A phenylalanine on one of the target's β-strands sits amid the surface this nanobody covers, with a valine and a tyrosine nearby and a short helix to one side. The target is a bacterial protein containing a glucosamine/galactosamine-6-phosphate isomerase domain. Every structure and binding outcome here is a computer prediction, and nothing has been measured in the lab.

Target sequence: MRHLKYNQLSVEIAASDRELGEAAAADLANVISEELAKKDEIAIIMALGAAQDAFYTAIKARSDIEWSRITVLHVDTYMGVAESREESGASRMRKHLLDEVKPKAFFPMRGDHEPVEEELARYTKLYNELDPVLCVVGIGNSGHLAFNDPPADFDTRDIIRVVFLDETTRKQIDSRGYFKSYEEVPRYGLSLTMHALLKPKRVLALVHDENKAGVIKQILEGPVTFMCPASLLQQSPNAVLYLNEPAASQLSPR

Starting nanobody: QVQLVESGGGSVQAGGSLRLSCAASGYTSKYVVIAWFRQAPGKGDERVAVILTGFGTTNYADSVKGRFTISQDNAKNTVYLQMNSLKPEDTALYYCASDYFSGYNIKYTNWGQGTQVTVSS

Here is the predicted structure of the unmutated complex.
């Protein structure tokens, strides 16, 4: 595990996906243990993504996480897709993790709820009451967190918003095969804002794959800019970016 | 009756700025999708920016990201397109389009007449 620092951001570069997953799981377990020593129960924000497979394997293998004291919030959802559908992030998160570890509660966003402003209000209230202590996210091909596509709003203090899904994001969704065609990929989503994702006491960002190496170079070595949303992590001393070597392959020496 | 009236077009040298306005009237909801499109000579229509009024959400074409900003006034009567760092390839007829927000599709049933922007080198 190589340790680097870019501005205020700690970066950990693992030799393998397994090492990445185990290190991030240990970091998560330590934060949970520390917070549960202070509180009867806590909330955390979780994302689903391919970068998280080794992480989910590692956290399921641990016996020191008291899931029955943990409420889970989600980072985003597609609009127009019921949470019960196989395509939903909620269904996939349950299948890959939550049905096994059995948290106290899981509150997905209701992407198909009408009118949408009621769901925005409900999730805002929920987030504020739970005050999550930890956020686990991936980073997308546009440098985005959740659906905060560039240009991202770094200034809003809203918790959740209706977002447009940009062409890069919609193509990435299409490539996963969840929808019959690109034309059927949703055009809107609900997303926690950059403010809401970065507010928790600890932020774990996990990225693997060489196809992300270019955007990782921009995030770490470029300026902090709304045109590369995850570049805001450079100003986040509460964040750690976990990479494998392929994802780090375009970083300048030292 | 919904009406869209554009203004603010004109000629400017490369590197300059213009601010376009789209005055929208006749909507009975604060949740409206309003987009700026452009049509350059010999090219098809391009949606350059879109705003979801009431929510404040915006999106941009890759060709204009970081240079153009779409916004609305607090009274929700007018949507603006601030165009900075203009290039000759930004020369086009700019027009706005709109519809009531729907969570399922993006559709535009109302169209403005447009305002010409010319960027000289």
């Amino acid at each position: 595990m190589r340790h680097l620092k870019y501005n205020q951001l700690s970066v950990e570069i693992a030799a393998s996906d397994r090492e990445l997953g185990e290190a991030a799981a240990a970091d998560l377990a330590n934060v949970i243990s520390e917070e549960l020593a202070k509180k009867d129960e806590i909330a955390i924000i979780m994302a689903l993504g391919a970068a998280q497979d080794a992480f989910y394997t590692a956290i399921k293998a641990r016996s020191d996480i008291e899931w029955s004291r943990i409420t889970v919030l989600h980072v985003d959802t597609y609009m127009g897709v019921a949470e019960s559908r196989e395509e939903s992030g909620a269904s996939r998160m349950r299948k890959h993790l939550l049905d096994e570890v059995k948290p106290k509660a899981f509150f997905p966003m209701r992407g198909d709820h009408e009118p949408v402003e009621e769901e925005l209000a409900r999730y805002t209230k929920l987030y504020n009451e739970l005050d999550p202590v930890l956020c686990v996210v991936g980073i997308g091909n546009s440098g985005h967190l959740a659906f905060n596509d560039p240009p991202a709003d770094f200034d809003t203090r809203d918790i959740i918003r209706v977002v447009f899904l940009d062409e890069t994001t919609r193509k990435q969704i299409d490539s996963r095969g969840y929808f019959k065609s690109y034309e059927e990929v949703p055009r809107y989503g609900l997303s926690l804002t950059m403010h809401a994702l970065l507010k928790p006491k600890r932020v774990l960002a996990l990225v693997h794959d060489e196809n992300k190496a270019g955007v990782i170079k921009q995030i770490l070595e470029g300026p902090v800019t709304f045109m590369c949303p995850a570049s805001l992590l450079q100003q986040s001393p509460n964040a750690v970016l976990y990479l494998n070597e392929p994802a780090a392959s375009q970083l300048s020496p030292r | 009756q919904v009406q869209l009236v554009e203004s603010g077009g004109g000629s400017v040298q490369a590197g300059g700025s213009l601010r376009l306005s789209c005055a929208a009237s006749g909507y009975t909801s604060k949740y409206v999708v309003i987009a700026w499109f452009r049509q350059a000579p010999g090219k098809g229509d391009e949606r350059v920016a879109v705003i979801l009024t009431g929510f404040g959400t915006t999106n941009y074409a890759d060709s204009v990201k970081g240079r153009f900003t779409i916004s609305q006034d607090n009274a929700k009567n007018t949507v603006y397109l601030q165009m900075n760092s203009l290039k000759p390839e930004d020369t086009a007829l700019y027009y706005c389009a709109s519809d009531y927000f729907s969570g399922y599709n993006i559709k535009y049933t109302n169209w403005g007449q447009g305002t010409q922007v010319t960027v000289s080198s």

Residues are numbered sequentially along each chain, with no antibody numbering scheme. That phenylalanine is the target's Phe164. Each candidate makes one edit to the best design so far and is compared with it.

## L52M in CDR2

The binder's Leu52 rests against the target's Val162, Phe164 and Tyr188. Does binding survive L52M intact?

Prediction: No, it weakens sharply. The candidate has no reliable placement on the target, so there are no new contacts to read. Methionine is hydrophobic too, but longer and unbranched, which suggests that this spot depends on leucine's shape. Leu52 stays.

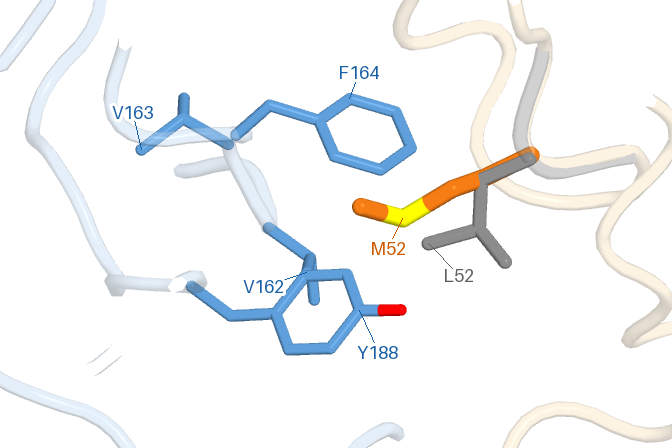
L52M beside the target's Val162, Val163, Phe164 and Tyr188, with the old side chain in gray, the new one in orange and target residues in blue. These views use one predicted model apiece and draw its polar contacts as dashes; only those that persist from model to model count as bonds in the text.

## V50L in CDR2

The binder's Val50 touches the target's Phe164. How does affinity change with V50L?

Prediction: It falls steeply. Again, no dependable binding arrangement emerges. Leucine adds just one carbon and branches farther from the backbone, but there may be no room for that beside the phenylalanine ring. Val50 stays.

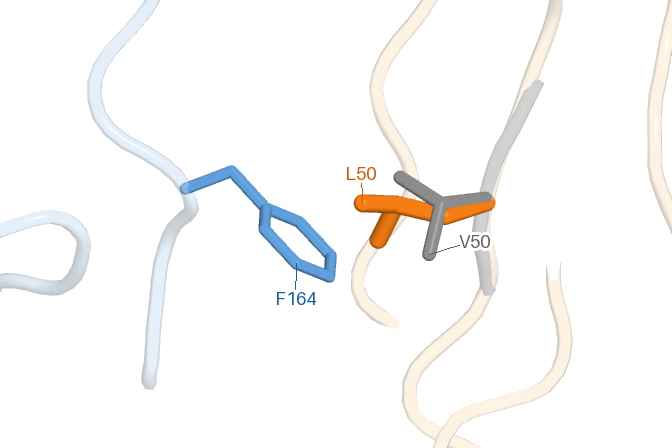
V50L near the target's Phe164, with the variant laid onto the earlier design's pose.

## Y31G in CDR1

The binder's Tyr31 lies against Glu117 on the target's helix. Does Y31G improve affinity?

Prediction: No, affinity drops a long way. Gly31 makes no lasting contact. The binder's Phe55 picks up Glu117, while its Ile106 loses the target's Arg187. Removing the side chain probably costs a useful contact, and glycine may also loosen the loop. Tyr31 stays.

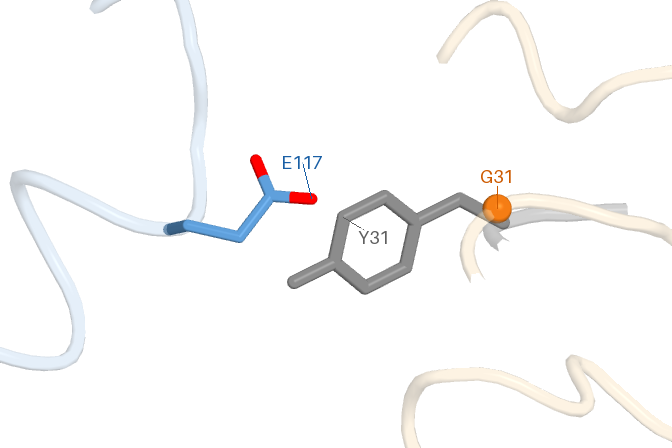
Y31G next to the target's Glu117.

## Y104N in CDR3

The binder's Tyr104 leans on the target's Glu114 and hydrogen-bonds to it. Is Y104N an improvement?

Prediction: Yes, an improvement. Asn104 gives up Glu114 and only grazes the target's Gly80, so the contacts don't explain the gain. Perhaps CDR3 settles more easily without the bulky ring. Y104N is carried forward.

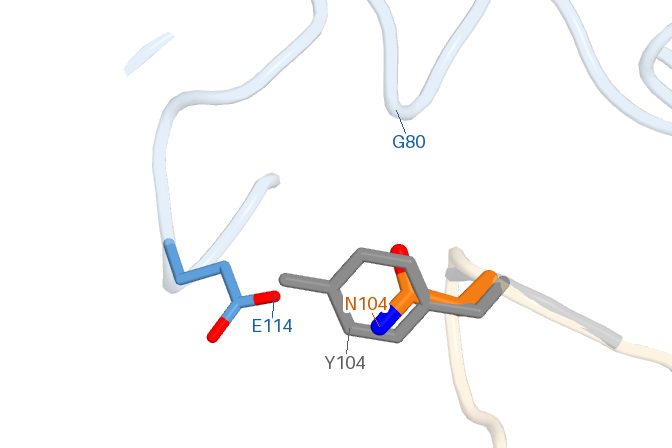
Y104N with the target's Gly80 and Glu114.

## S102E in CDR3

The binder's Ser102 just brushes the target's Tyr188. Is S102E a gain or a loss for binding?

Prediction: Seemingly a loss. Glu102 has the same faint contact, which leaves the cause unclear. One possibility is that a negative charge is unwelcome near a site already holding Asp112, Glu114 and Glu117. Ser102 stays.

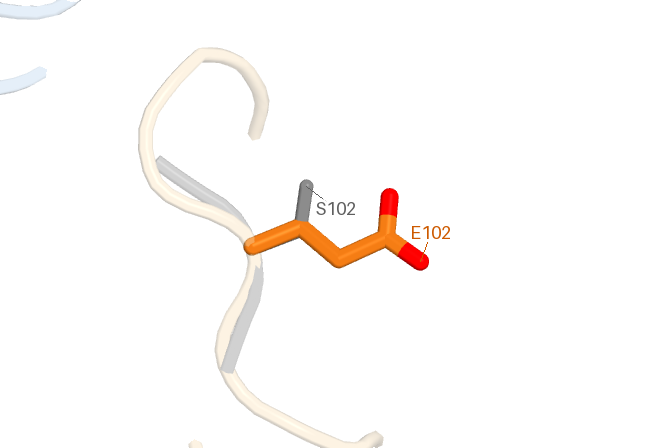
S102E, with no target residue close enough to be drawn.

## V33T in CDR1

The binder's Val33 makes only glancing contact with the target's Tyr188. Does V33T make a better or a worse binder?

Prediction: Neither; it stays comparable. Thr33 has no persistent contact, and elsewhere the binder's Lys65 loses the target's Met227. Threonine has nearly the shape of valine, which probably makes it an easy swap at such a marginal position. The design keeps Val33.

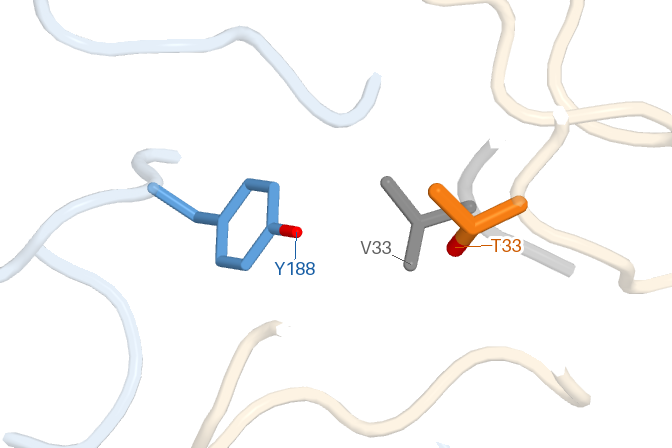
V33T near the target's Tyr188.

## T57R in CDR2

The binder's Thr57 lies along the target's Val162, Val163 and Phe164, and hydrogen-bonds to the backbone of Val162. Does binding come through T57R intact?

Prediction: No, it weakens greatly. The nanobody adopts a different pose, with Arg57 against Phe164 and Tyr188. A long, charged side chain probably cannot fit where CDR2 runs so close to the strand. The edit is dropped.

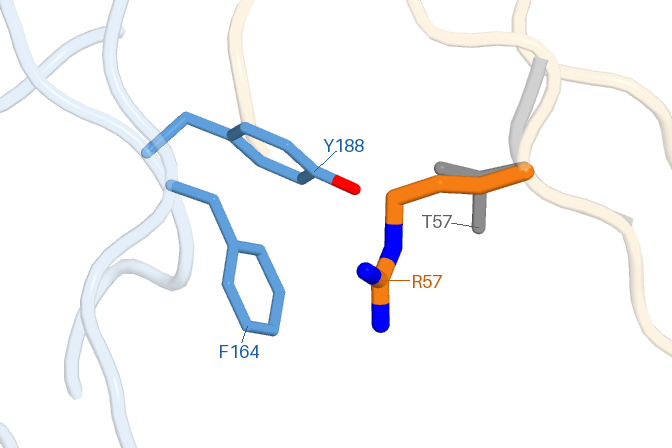
T57R with the target's Phe164 and Tyr188, the old binder laid onto the new pose.

## I106F in CDR3

The binder's Ile106 nestles against the target's Phe164, Arg187 and Tyr188. What happens to affinity with I106F?

Prediction: It falls. Phe106 keeps Arg187 but loses both aromatic partners. The flat, rigid ring seems unable to occupy the space that branched isoleucine fills, so the larger residue ends up touching less. Ile106 stays.

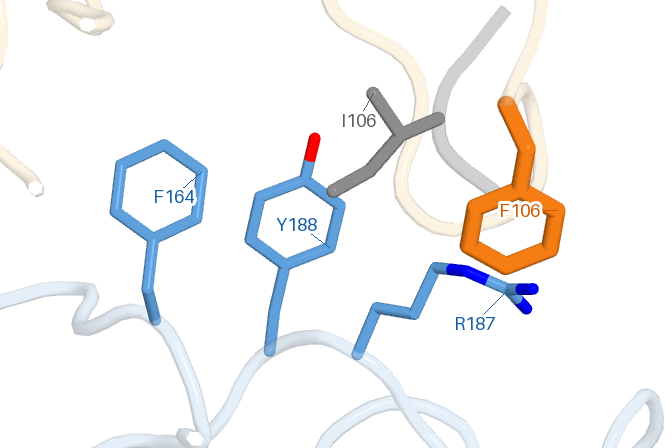
I106F beside the target's Phe164, Arg187 and Tyr188.

## G103I in CDR3

The binder's Gly103 skims the target's Met79 and Tyr188. Does G103I raise affinity?

Prediction: Yes, affinity improves. Ile103 reaches Met79, Asp112, Glu114 and Val116. It appears to fill space that glycine leaves empty, meeting two hydrophobic side chains and perhaps the nonpolar parts of two acidic residues. It may stiffen CDR3 as well. G103I joins Y104N in the best design so far.

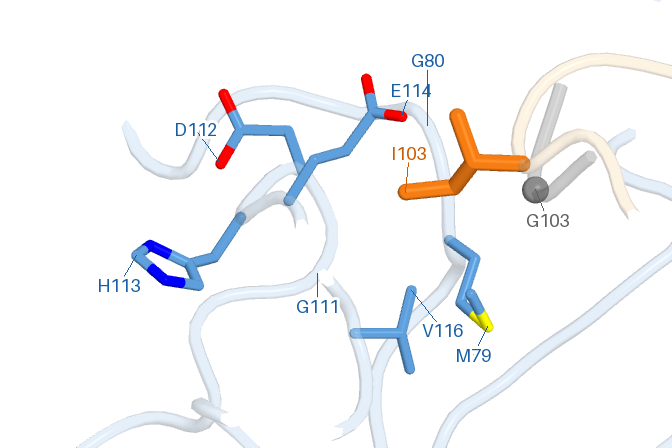
G103I among the target's Met79, Gly80, Asp112, Glu114, Val116 and their neighbors.

## F55I in CDR2

The binder's Phe55 spans Val116 and Leu120 on the target's helix and Val162 on its strand. Is F55I an improvement on the best design so far?

Prediction: No, it's a step backward. Ile55 holds Leu120 and Val162 but loses Val116, and the binder's Leu52 slips away from Tyr188. This broad hydrophobic patch seems to need the reach of a ring. Phe55 stays.

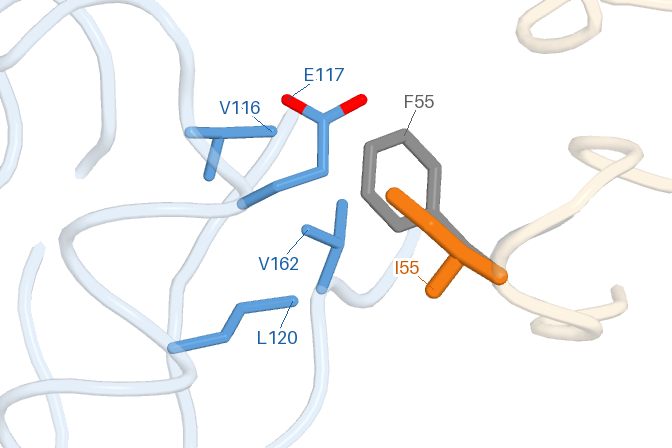
F55I with the target's Val116, Glu117, Leu120 and Val162.

## L52P in CDR2

Back at the binder's Leu52, the target partners are Val162, Phe164 and Tyr188. Is L52P a gain or a loss?

Prediction: Seemingly a heavy loss. No trustworthy model of the complex results. Proline has less reach and constrains the backbone, which may distort CDR2. Together with the methionine result, this suggests that leucine's fit matters beyond its being nonpolar. Leu52 stays.

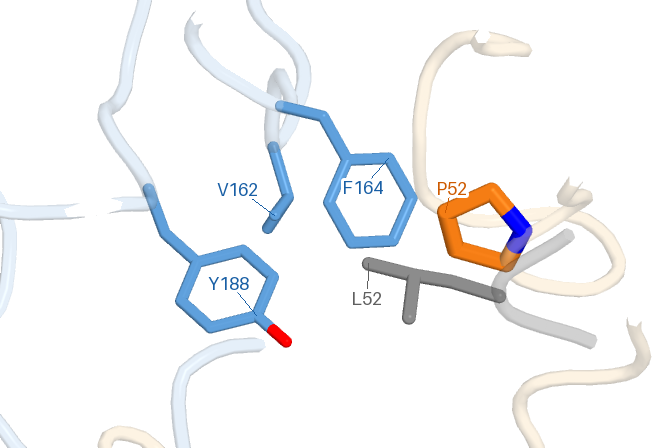
L52P beside the target's Val162, Phe164 and Tyr188.

## N104L in CDR3

The binder's Asn104 lightly touches the target's Gly80. Does N104L leave the binder better or worse?

Prediction: Neither; the two are comparable. Leu104 sits more firmly against Gly80, to no clear benefit. Polar and nonpolar residues of similar size do about equally well, so the earlier gain may owe more to removing tyrosine than to adding asparagine. The design keeps Asn104.

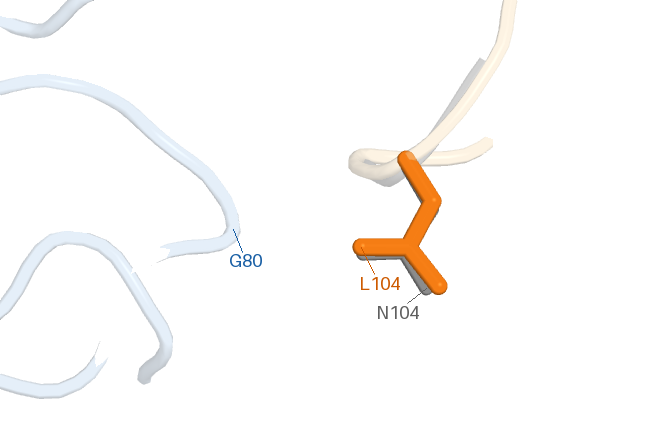
N104L next to the target's Gly80.

## T57A in CDR2

The binder's Thr57 contacts the target's Val162, Val163 and Phe164, with a hydrogen bond to the Val162 backbone. Does binding survive T57A?

Prediction: Yes, and it improves. Ala57 retains only Phe164 and the hydrogen bond is gone, while the binder's Phe55 gains Glu117. A smaller side chain may let CDR2 seat more comfortably, which would also fit the poor showing of arginine. T57A is carried forward.

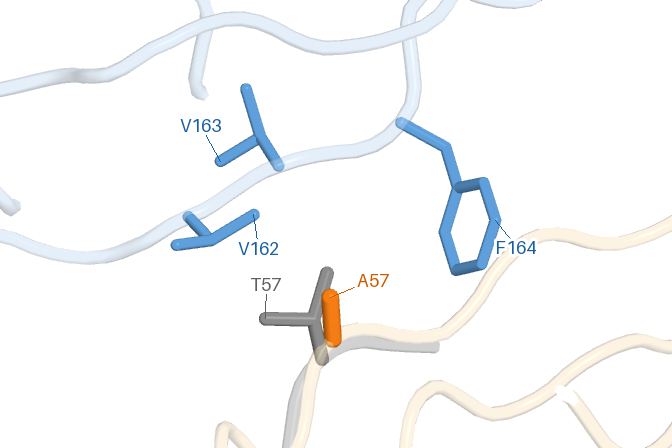
T57A along the target's Val162, Val163 and Phe164.

## Y31N in CDR1

The binder's Tyr31 still rests on the target's Glu117. How does affinity respond to Y31N?

Prediction: It holds steady. Asn31 hydrogen-bonds to Glu117, apparently making up for the lost ring contact. Given how badly glycine fares, this position seems to need a side chain that engages the glutamate by either means. The design keeps Tyr31.

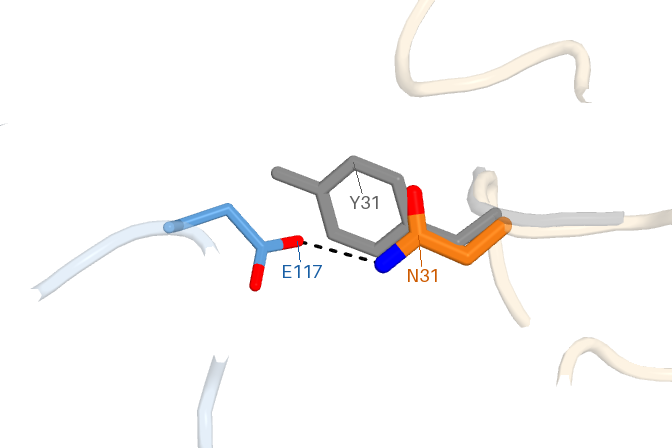
Y31N with the target's Glu117.

## What this target wants

The best design overall carries T57A + G103I + Y104N. It is predicted to bind far better than the starting nanobody, and its modelled interface is a confident one.

Final sequence: QVQLVESGGGSVQAGGSLRLSCAASGYTSKYVVIAWFRQAPGKGDERVAVILTGFGATNYADSVKGRFTISQDNAKNTVYLQMNSLKPEDTALYYCASDYFSINNIKYTNWGQGTQVTVSS

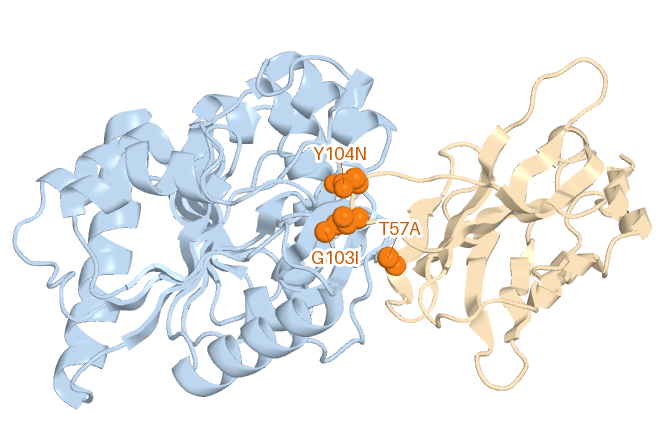
The whole final complex, with the target in pale blue, the binder in pale orange and the side chains that differ from the start as orange spheres.

The predictions favor a closely fitted hydrophobic core around the target's Phe164 and Tyr188, built from the binder's Val50, Leu52 and Ile106, with a small alanine at position 57. They also favor an aromatic ring at 55, bridging the target's helix and Val162, and a branched hydrophobic residue at 103, reaching toward Met79.

The edges look more flexible. Binder position 31 can meet the target's Glu117 with tyrosine or asparagine, 104 takes asparagine or leucine, and 33 takes valine or threonine. The binder's Asn59, Tyr60 and Phe101 also make contact, and its Lys65 forms a salt bridge with the target's Asp166, but no candidate tests these positions.

The predictions argue against reshaping positions 50 and 52, putting bulkier residues at 57 or 106, shrinking 55, stripping 31 to glycine or placing glutamate at 102. They also give no reason to protect every hydrogen bond, since two of the improving edits each give one up.